# Fitting a helical minibinder to a GlcG/HbpS family protein

A protein surface that mixes nonpolar side chains with charges and exposed backbone poses a problem of balance. A binder must cover the oily parts closely while leaving each polar group a partner or access to water. Here the surface belongs to a GlcG/HbpS family heme-binding protein from Neptunomonas, and the binder has 72 residues.

Target sequence: MKQVTTKKAVLFLGCVLLSGLTFAKDLPTVEVLPIELAQKIAKAAYKNCVEQGATPSVSIVDQQGTLMYFQRGENAGPHSAKTSFRKAYTAATLKMPTSTFAAFVDMPKFSQLAKMGDDILLLTGGLPIINKSAVIGGIGISGAPSPELEEKCAADALASEFK

Starting binder: SMLEKFKKFLKFLEENSEPEEEKELFNFIGKSKTLEEQIEKMEEVMKIADEEMKKFLEILKKSVKYLLKQQN

Folding the sequences together gives this model.
């Protein structure tokens, strides 16, 4: 009697463990941009722009476009904080350099581009942050003399700090 | 995925282009199955494109090249 009861308990425990393992392995995962890496990228991008005579605003967002890190140069214009965020948001959520859209946004036949949302800004100076094939965040820069310089500052920082 | 977002943008450009030839070029590029194939198709279209279309395709190609470079 007791030996049969003991064998039933062992078999029951084994079935429970197998069932638990099957359920747990179906959950999706996402890569998260670590805050220390976000800070390194932003500081390198800022330094790259300083070497070119600019002191801009730099924003880093996560893959959902939520602000992770922000820094502003003392002489960055008053609009640059929000603009840098919107460029980062746009790059992260649309998963492309913001320069992709900038040439098209002012053409009348593509006027719907300008209506994509309050945080979307289709100006050059935003880049997605990519690990392998996933966009894990975005960087945006505003307050340098040209949007092309802003994009270059960001691209060079990603190459030096993340590659 | 980056490919699907780019394909959505190409579809937008196709739908809002007026000349049927321009629509067909964006459709051709938009049927690519990889980012590498998109670049190849854009380069093929550039051989027959007018100056305005070439300017658009250079911008798009630069963007896709950025995405490819960062995947490593």

All structures and binding effects here are computed predictions, not experimental observations. Each trial mutates the best binder so far, called the parent, and is compared with it.

## Trial 1: F to Y at position 9

Binder F9, on helix 1, lies against target T100, F101, F104 and L113. Adding a hydroxyl brings a large predicted loss, and the binder has no reliable placement. Burying a polar group among these side chains may be costly in this parent.

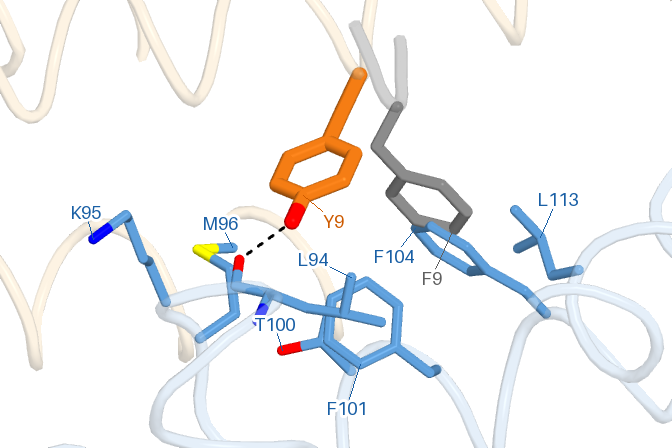
F to Y at position 9, with the old side chain gray, the new one orange, and target residues including T100, F101 and F104 blue. Only one of the repeated predictions is pictured each time, with dashes for its possible hydrogen bonds; a bond that most other predictions lack is treated as absent in the text.

## Trial 2: I to H at position 59, Y to I at 66, L to F at 67

On binder helix 4, I59 touches target T100 and L67 touches target M96. Binder Y66 covers target P97, L127 and P128, hydrogen bonding to the backbone of the last. Predicted affinity falls steeply. The binding geometry becomes uncertain, and the loss cannot be divided among the mutations.

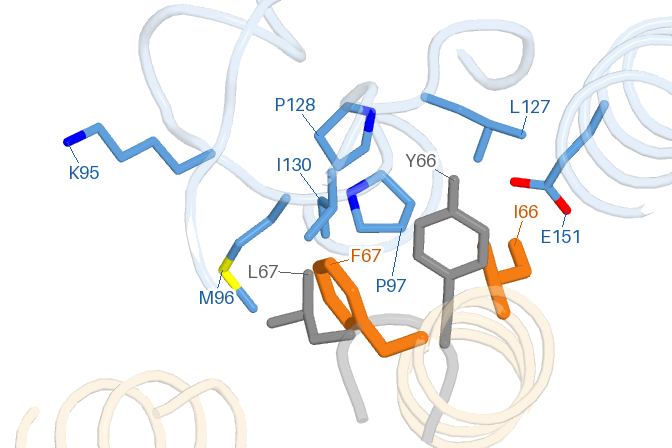
Y to I at position 66 and L to F at 67, with target M96, P97 and P128.

## Trial 3: L to F at position 67

Now only binder L67, beside target M96, changes. The modelled interaction gets much weaker, again without a dependable arrangement. This mutation is thus damaging by itself, perhaps because a rigid ring fits poorly in leucine's space.

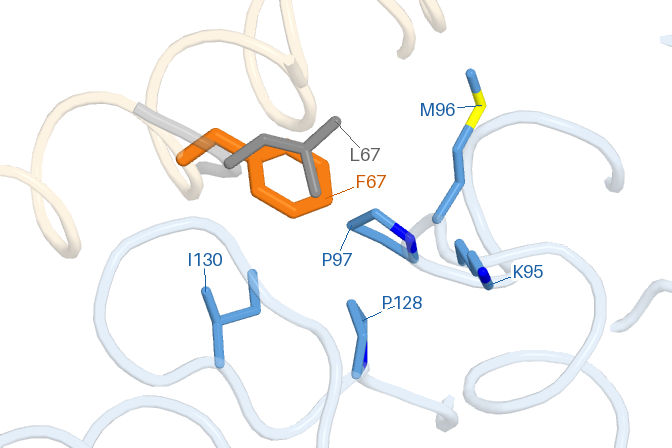
L to F at position 67, with target M96, P97 and I130.

## Trial 4: F to Y at position 9, F to K at 56, Q to M at 70

Binder F9 sits against target T100, F101, F104 and L113, binder F56 against target F104 and M107, and binder Q70 against target I130. The combination gives a predicted gain and becomes the parent.

Binder Y9 meets target M96, T100 and F101 and hydrogen bonds to the T100 backbone. Binder K56 keeps target F104 and adds a salt bridge to D106, while binder M70 keeps target I130. Binder F26 also reaches target F104. Since tyrosine alone was harmful, its companions may permit a seating that satisfies the hydroxyl, but no single mutation can take the credit.

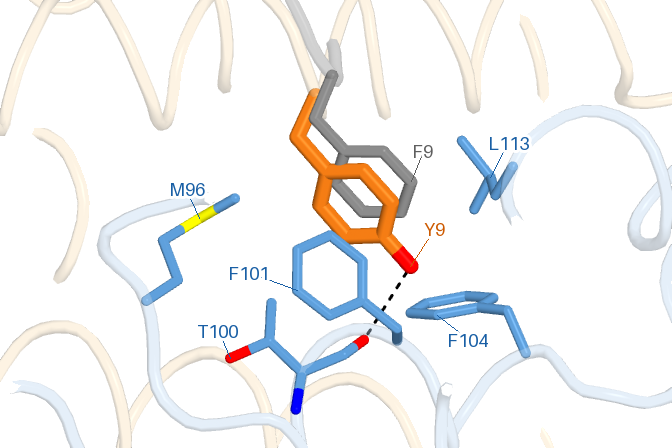
F to Y at position 9, with target M96, T100 and F101.

## Trial 5: I to F at position 59

In the new parent, I59 rests on target S99 and A103. The mutant is expected to be a much weaker binder. The ring retains only A103, and binder L60 loses target T100, suggesting that added bulk unsettles the helix.

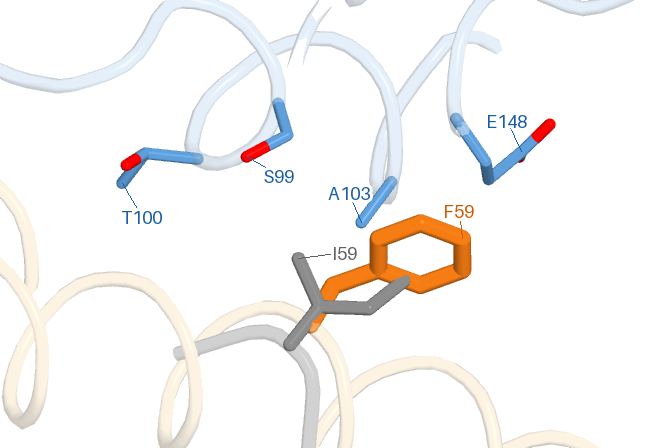
I to F at position 59, with target S99, T100 and A103.

## Trial 6: L to H at position 60

Binder L60 contacts target T100 and F104. With histidine, predicted affinity falls sharply. The new side chain merely grazes T100, and its polar ring is probably a poor substitute for hydrocarbon beside F104.

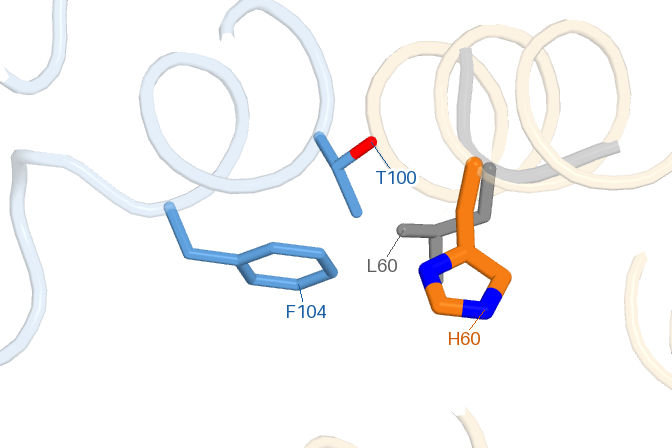
L to H at position 60, with target T100 and F104.

## Trial 7: F to L at position 26, I to E at 59, N to Y at 72

Binder F26 touches target F104, binder I59 meets target S99 and A103, and binder N72 brushes target K163. A large predicted loss follows, with no well-defined complex. Burying a charge at 59 is a plausible cause, though it is not tested alone.

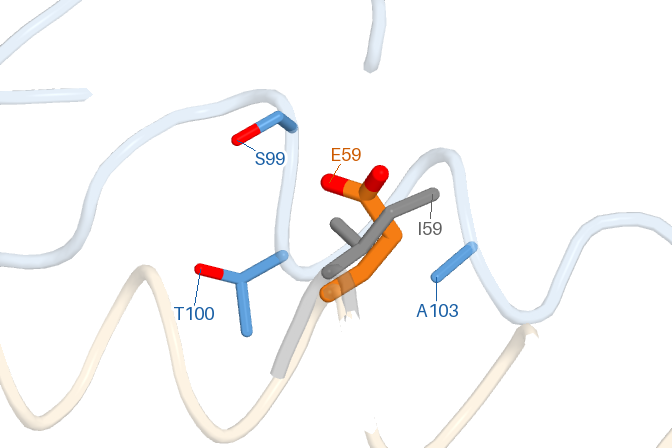
I to E at position 59, with target S99, T100 and A103.

## Trial 8: L to I at position 13

Binder L13 leans on target F104 and M107. Predicted affinity is essentially unchanged, and the parent keeps leucine. Isoleucine reaches the same partners, so this spot seems to accept either branching pattern.

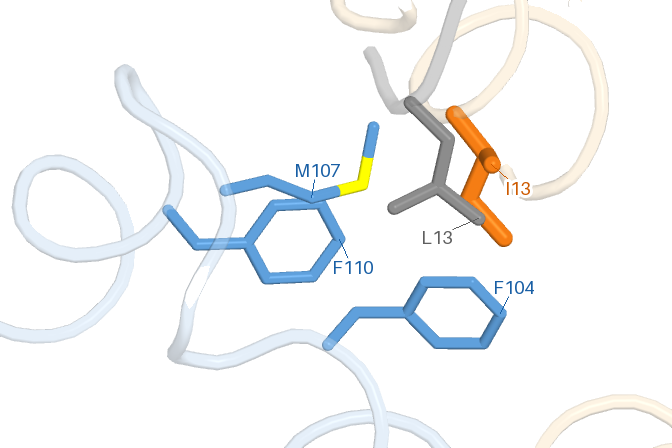
L to I at position 13, with target F104 and M107.

## Trial 9: F to I at position 12

Binder F12 lies on target L113. The modelled interaction gets weaker. Binder I12 contacts target F110 instead, as does binder L13, which apparently fails to replace the larger ring's reach to target L113.

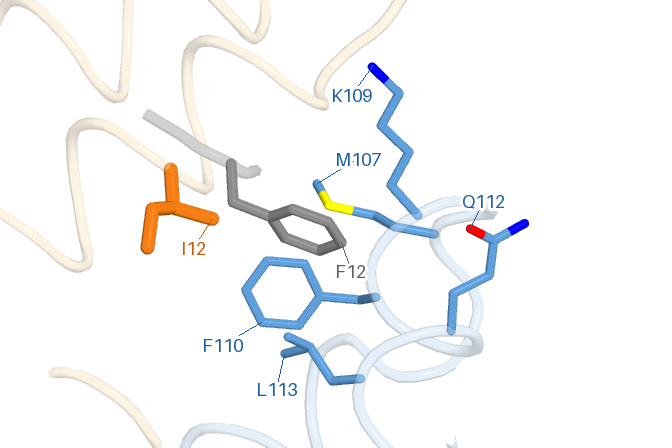
F to I at position 12, with target F110 and L113.

## Trial 10: K to F at position 69

Binder K69 only skims target A159. Predicted affinity rises, and the mutation is carried forward. The ring settles against target A159 and K163, while binder M2 gains target I130 and binder M70 gains target L158. It likely extends the nonpolar interface where lysine contributed little.

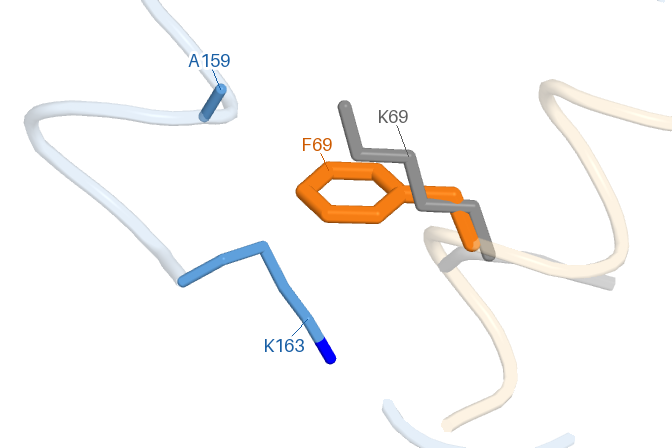
K to F at position 69, with target A159 and K163.

## Trial 11: Y to I at position 66

Binder Y66 nestles among target P97, L127, P128 and L158, hydrogen bonding to the P128 backbone. The result is a large predicted loss. Isoleucine touches only target L127 and E151, and binder F69 and M70 also lose contacts. Both the ring and the hydroxyl probably help anchor this end of the helix.

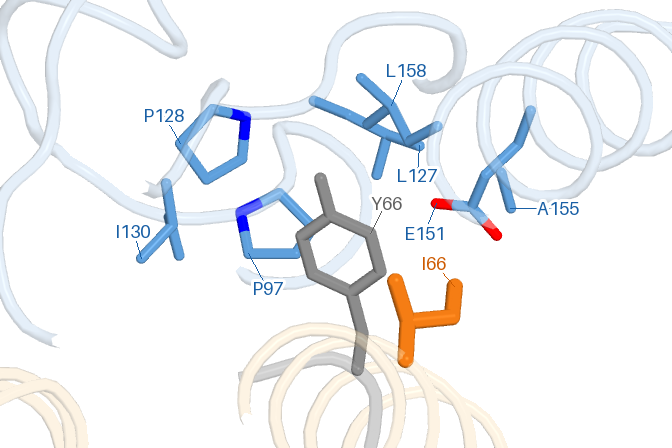
Y to I at position 66, with target P97, L127, P128 and L158.

## Trial 12: N to S at position 16, S to N at 17, K to Y at 56

Binder N16 contacts target K109, binder S17 grazes target M107, and binder K56 lies along target F104 while pairing with D106. The modelled interaction gets far weaker.

The binder shifts, its S16 has no lasting partner, and its N17 just reaches target K109. Binder Y56 spreads over target T6, A9, A103, F104 and M107. Losing the salt bridge may contribute, but the mutations are not separated.

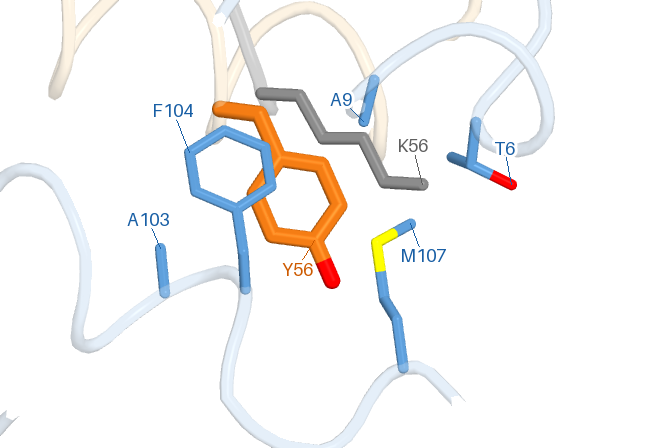
K to Y at position 56, with target T6, A9 and F104, and the old binder superimposed on the new pose.

## Trial 13: S to H at position 63

Binder S63 sits against target P97. Predicted affinity drops a long way. Histidine touches both P97 and T100 of the target, but binder Y66 loses P97 and binder I59 loses target A103. A small residue here probably lets its neighbours approach closely.

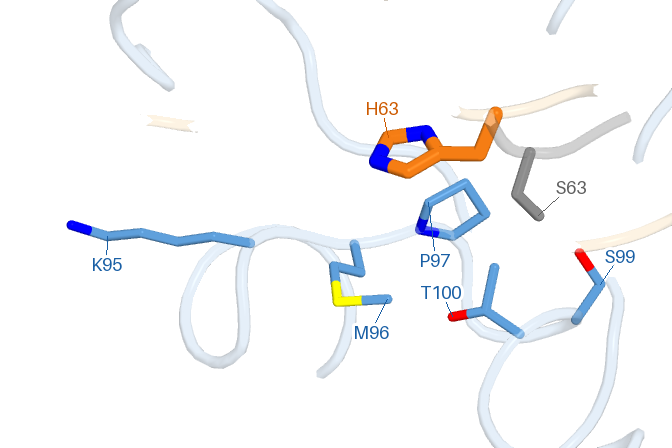
S to H at position 63, with target P97 and T100.

## Trial 14: Q to W at position 71

Binder Q71 rests on target K132. Tryptophan produces a large predicted loss. It scarcely reaches K132, and binder N16 and M70 lose target K109 and L158, respectively. These modest changes do not readily explain so large an effect.

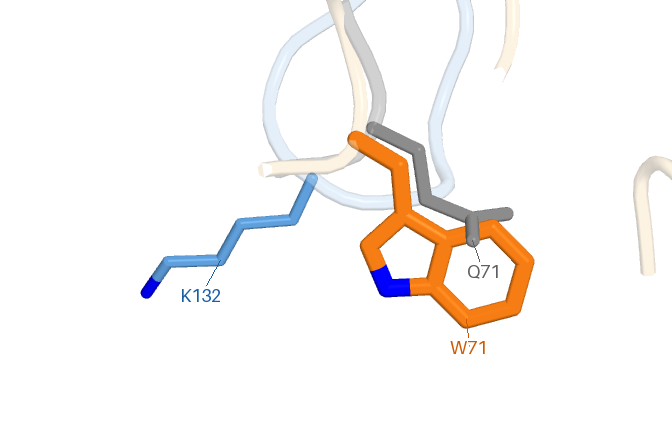
Q to W at position 71, with target K132.

## Trial 15: F to K at position 26

Binder F26 reaches from helix 2 to target F104. This variant is expected to be a far weaker binder. Lysine finds no stable contact, and binder Y9 loses its packing and hydrogen bond with target T100. The ring may help hold the wider interface in register.

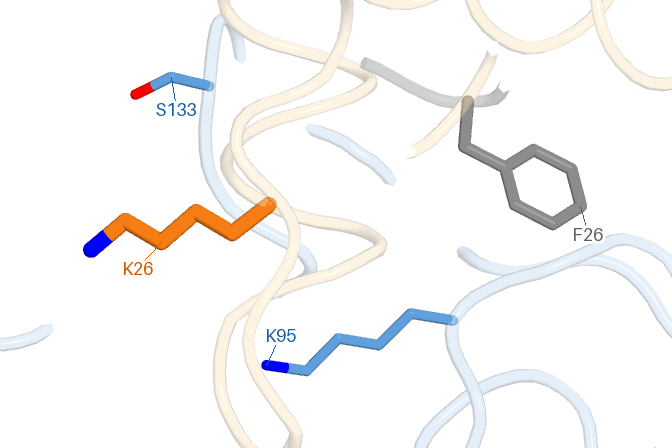
F to K at position 26, with target K95 and S133, and the old binder superimposed on the new pose.

## Trial 16: L to M at position 13, I to H at 59, M to F at 70

Binder L13 touches target F104 and M107, and binder I59 touches target S99 and A103. Binder M70 contacts target I130, L158, F162 and K163, with a backbone hydrogen bond to K163. Together the mutations cause a large predicted loss.

Binder M13 adds target A103, binder H59 moves to target A102, and binder F70 trades target F162 and the hydrogen bond for A159. Binder Y9 also loses its bond to target T100. The interface seems displaced, though by which mutation is unclear.

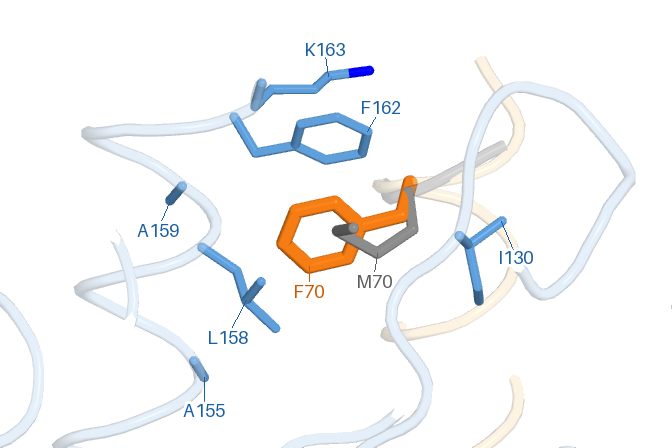
M to F at position 70, with target I130, L158 and F162.

## Trial 17: K to N at position 5

Binder K5 lies alongside target K95. The modelled interaction gets stronger, and this design becomes the parent. Asparagine hydrogen bonds to the backbone of target L94. The benefit plausibly comes from exchanging repulsion between positive charges for a neutral polar contact.

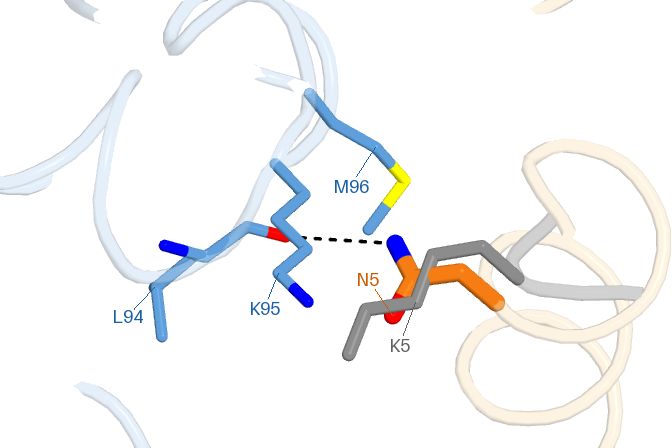
K to N at position 5, with target L94 and K95.

## Trial 18: L to Y at position 67

Binder L67 now only brushes target K95, M96, P97, P128 and I130. Predicted affinity falls. Tyrosine meets I130 and hydrogen bonds to the K95 backbone, but binder N5 loses its bond to target L94. As with phenylalanine, a ring here may disturb more than it adds.

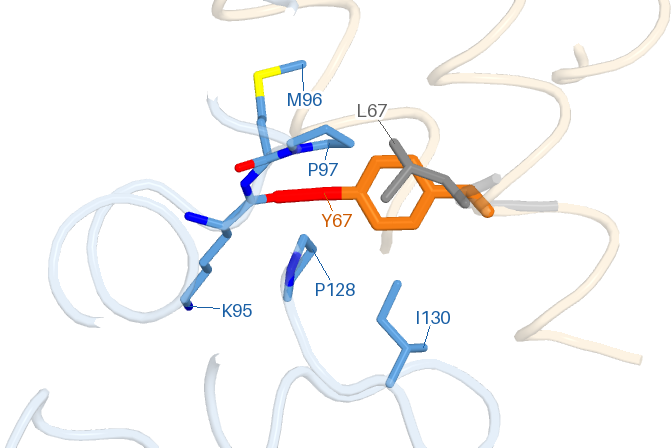
L to Y at position 67, with target K95 and I130.

## Trial 19: N to Q at position 16, Y to K at 66, M to G at 70

Binder N16 touches target M107 and K109. Binder Y66 and M70 cover the surface around target P128, I130 and L158, and both form hydrogen bonds. The predicted loss is large, leaving no trustworthy binding geometry. Removing Y66 is a likely contributor given trial 11, and glycine may also loosen the helix.

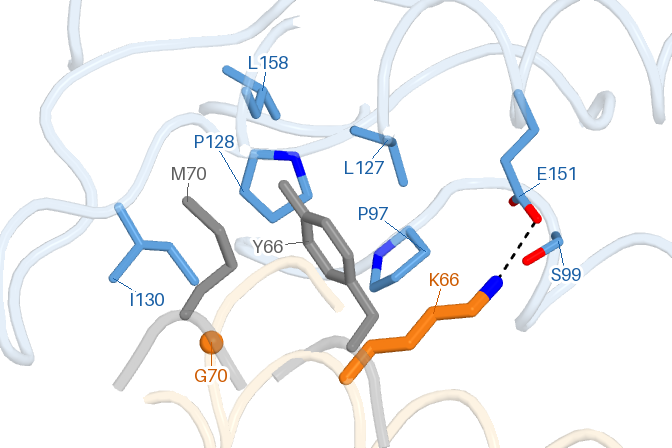
Y to K at position 66 and M to G at 70, with target P128, I130 and L158.

## The resulting design

The best design comes from trial 17. It carries K to N at position 5, F to Y at 9, F to K at 56, K to F at 69 and Q to M at 70. Its interface is modelled with confidence, and it is expected to be a much stronger binder than the starting design.

Final binder: SMLENFKKYLKFLEENSEPEEEKELFNFIGKSKTLEEQIEKMEEVMKIADEEMKKKLEILKKSVKYLLFMQN

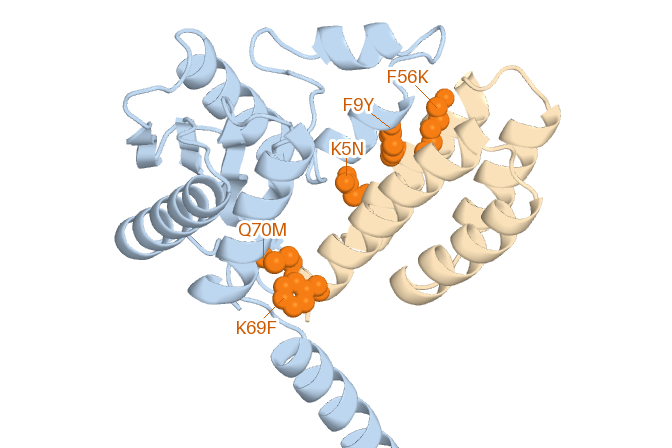
The final complex, with the target pale blue, the binder pale orange, and side chains that differ from the start as orange spheres.

## What this target wants from a binder

The predictions favor nonpolar cover for target F104, supplied by binder F26, L60 and either leucine or isoleucine at 13, with binder F12 reaching target L113. Further along helix 4, they favor tyrosine at 66, bonded to the backbone of target P128, and phenylalanine at 69 over target A159.

Polar groups fare best with a defined partner, as when a neutral amide at binder position 5 meets the backbone of target L94. Binder Y9, K56 and M70 are favored as a set, engaging the target's T100 backbone, D106 and the patch around I130, respectively.

The predictions argue against rings at binder positions 59, 63, 67 and 71, where isoleucine, serine, leucine and glutamine do better, and against histidine at 60 or lysine at 26. Lysine at 5, beside target K95, is also best avoided. A new contact seems worth little if it unseats those around it.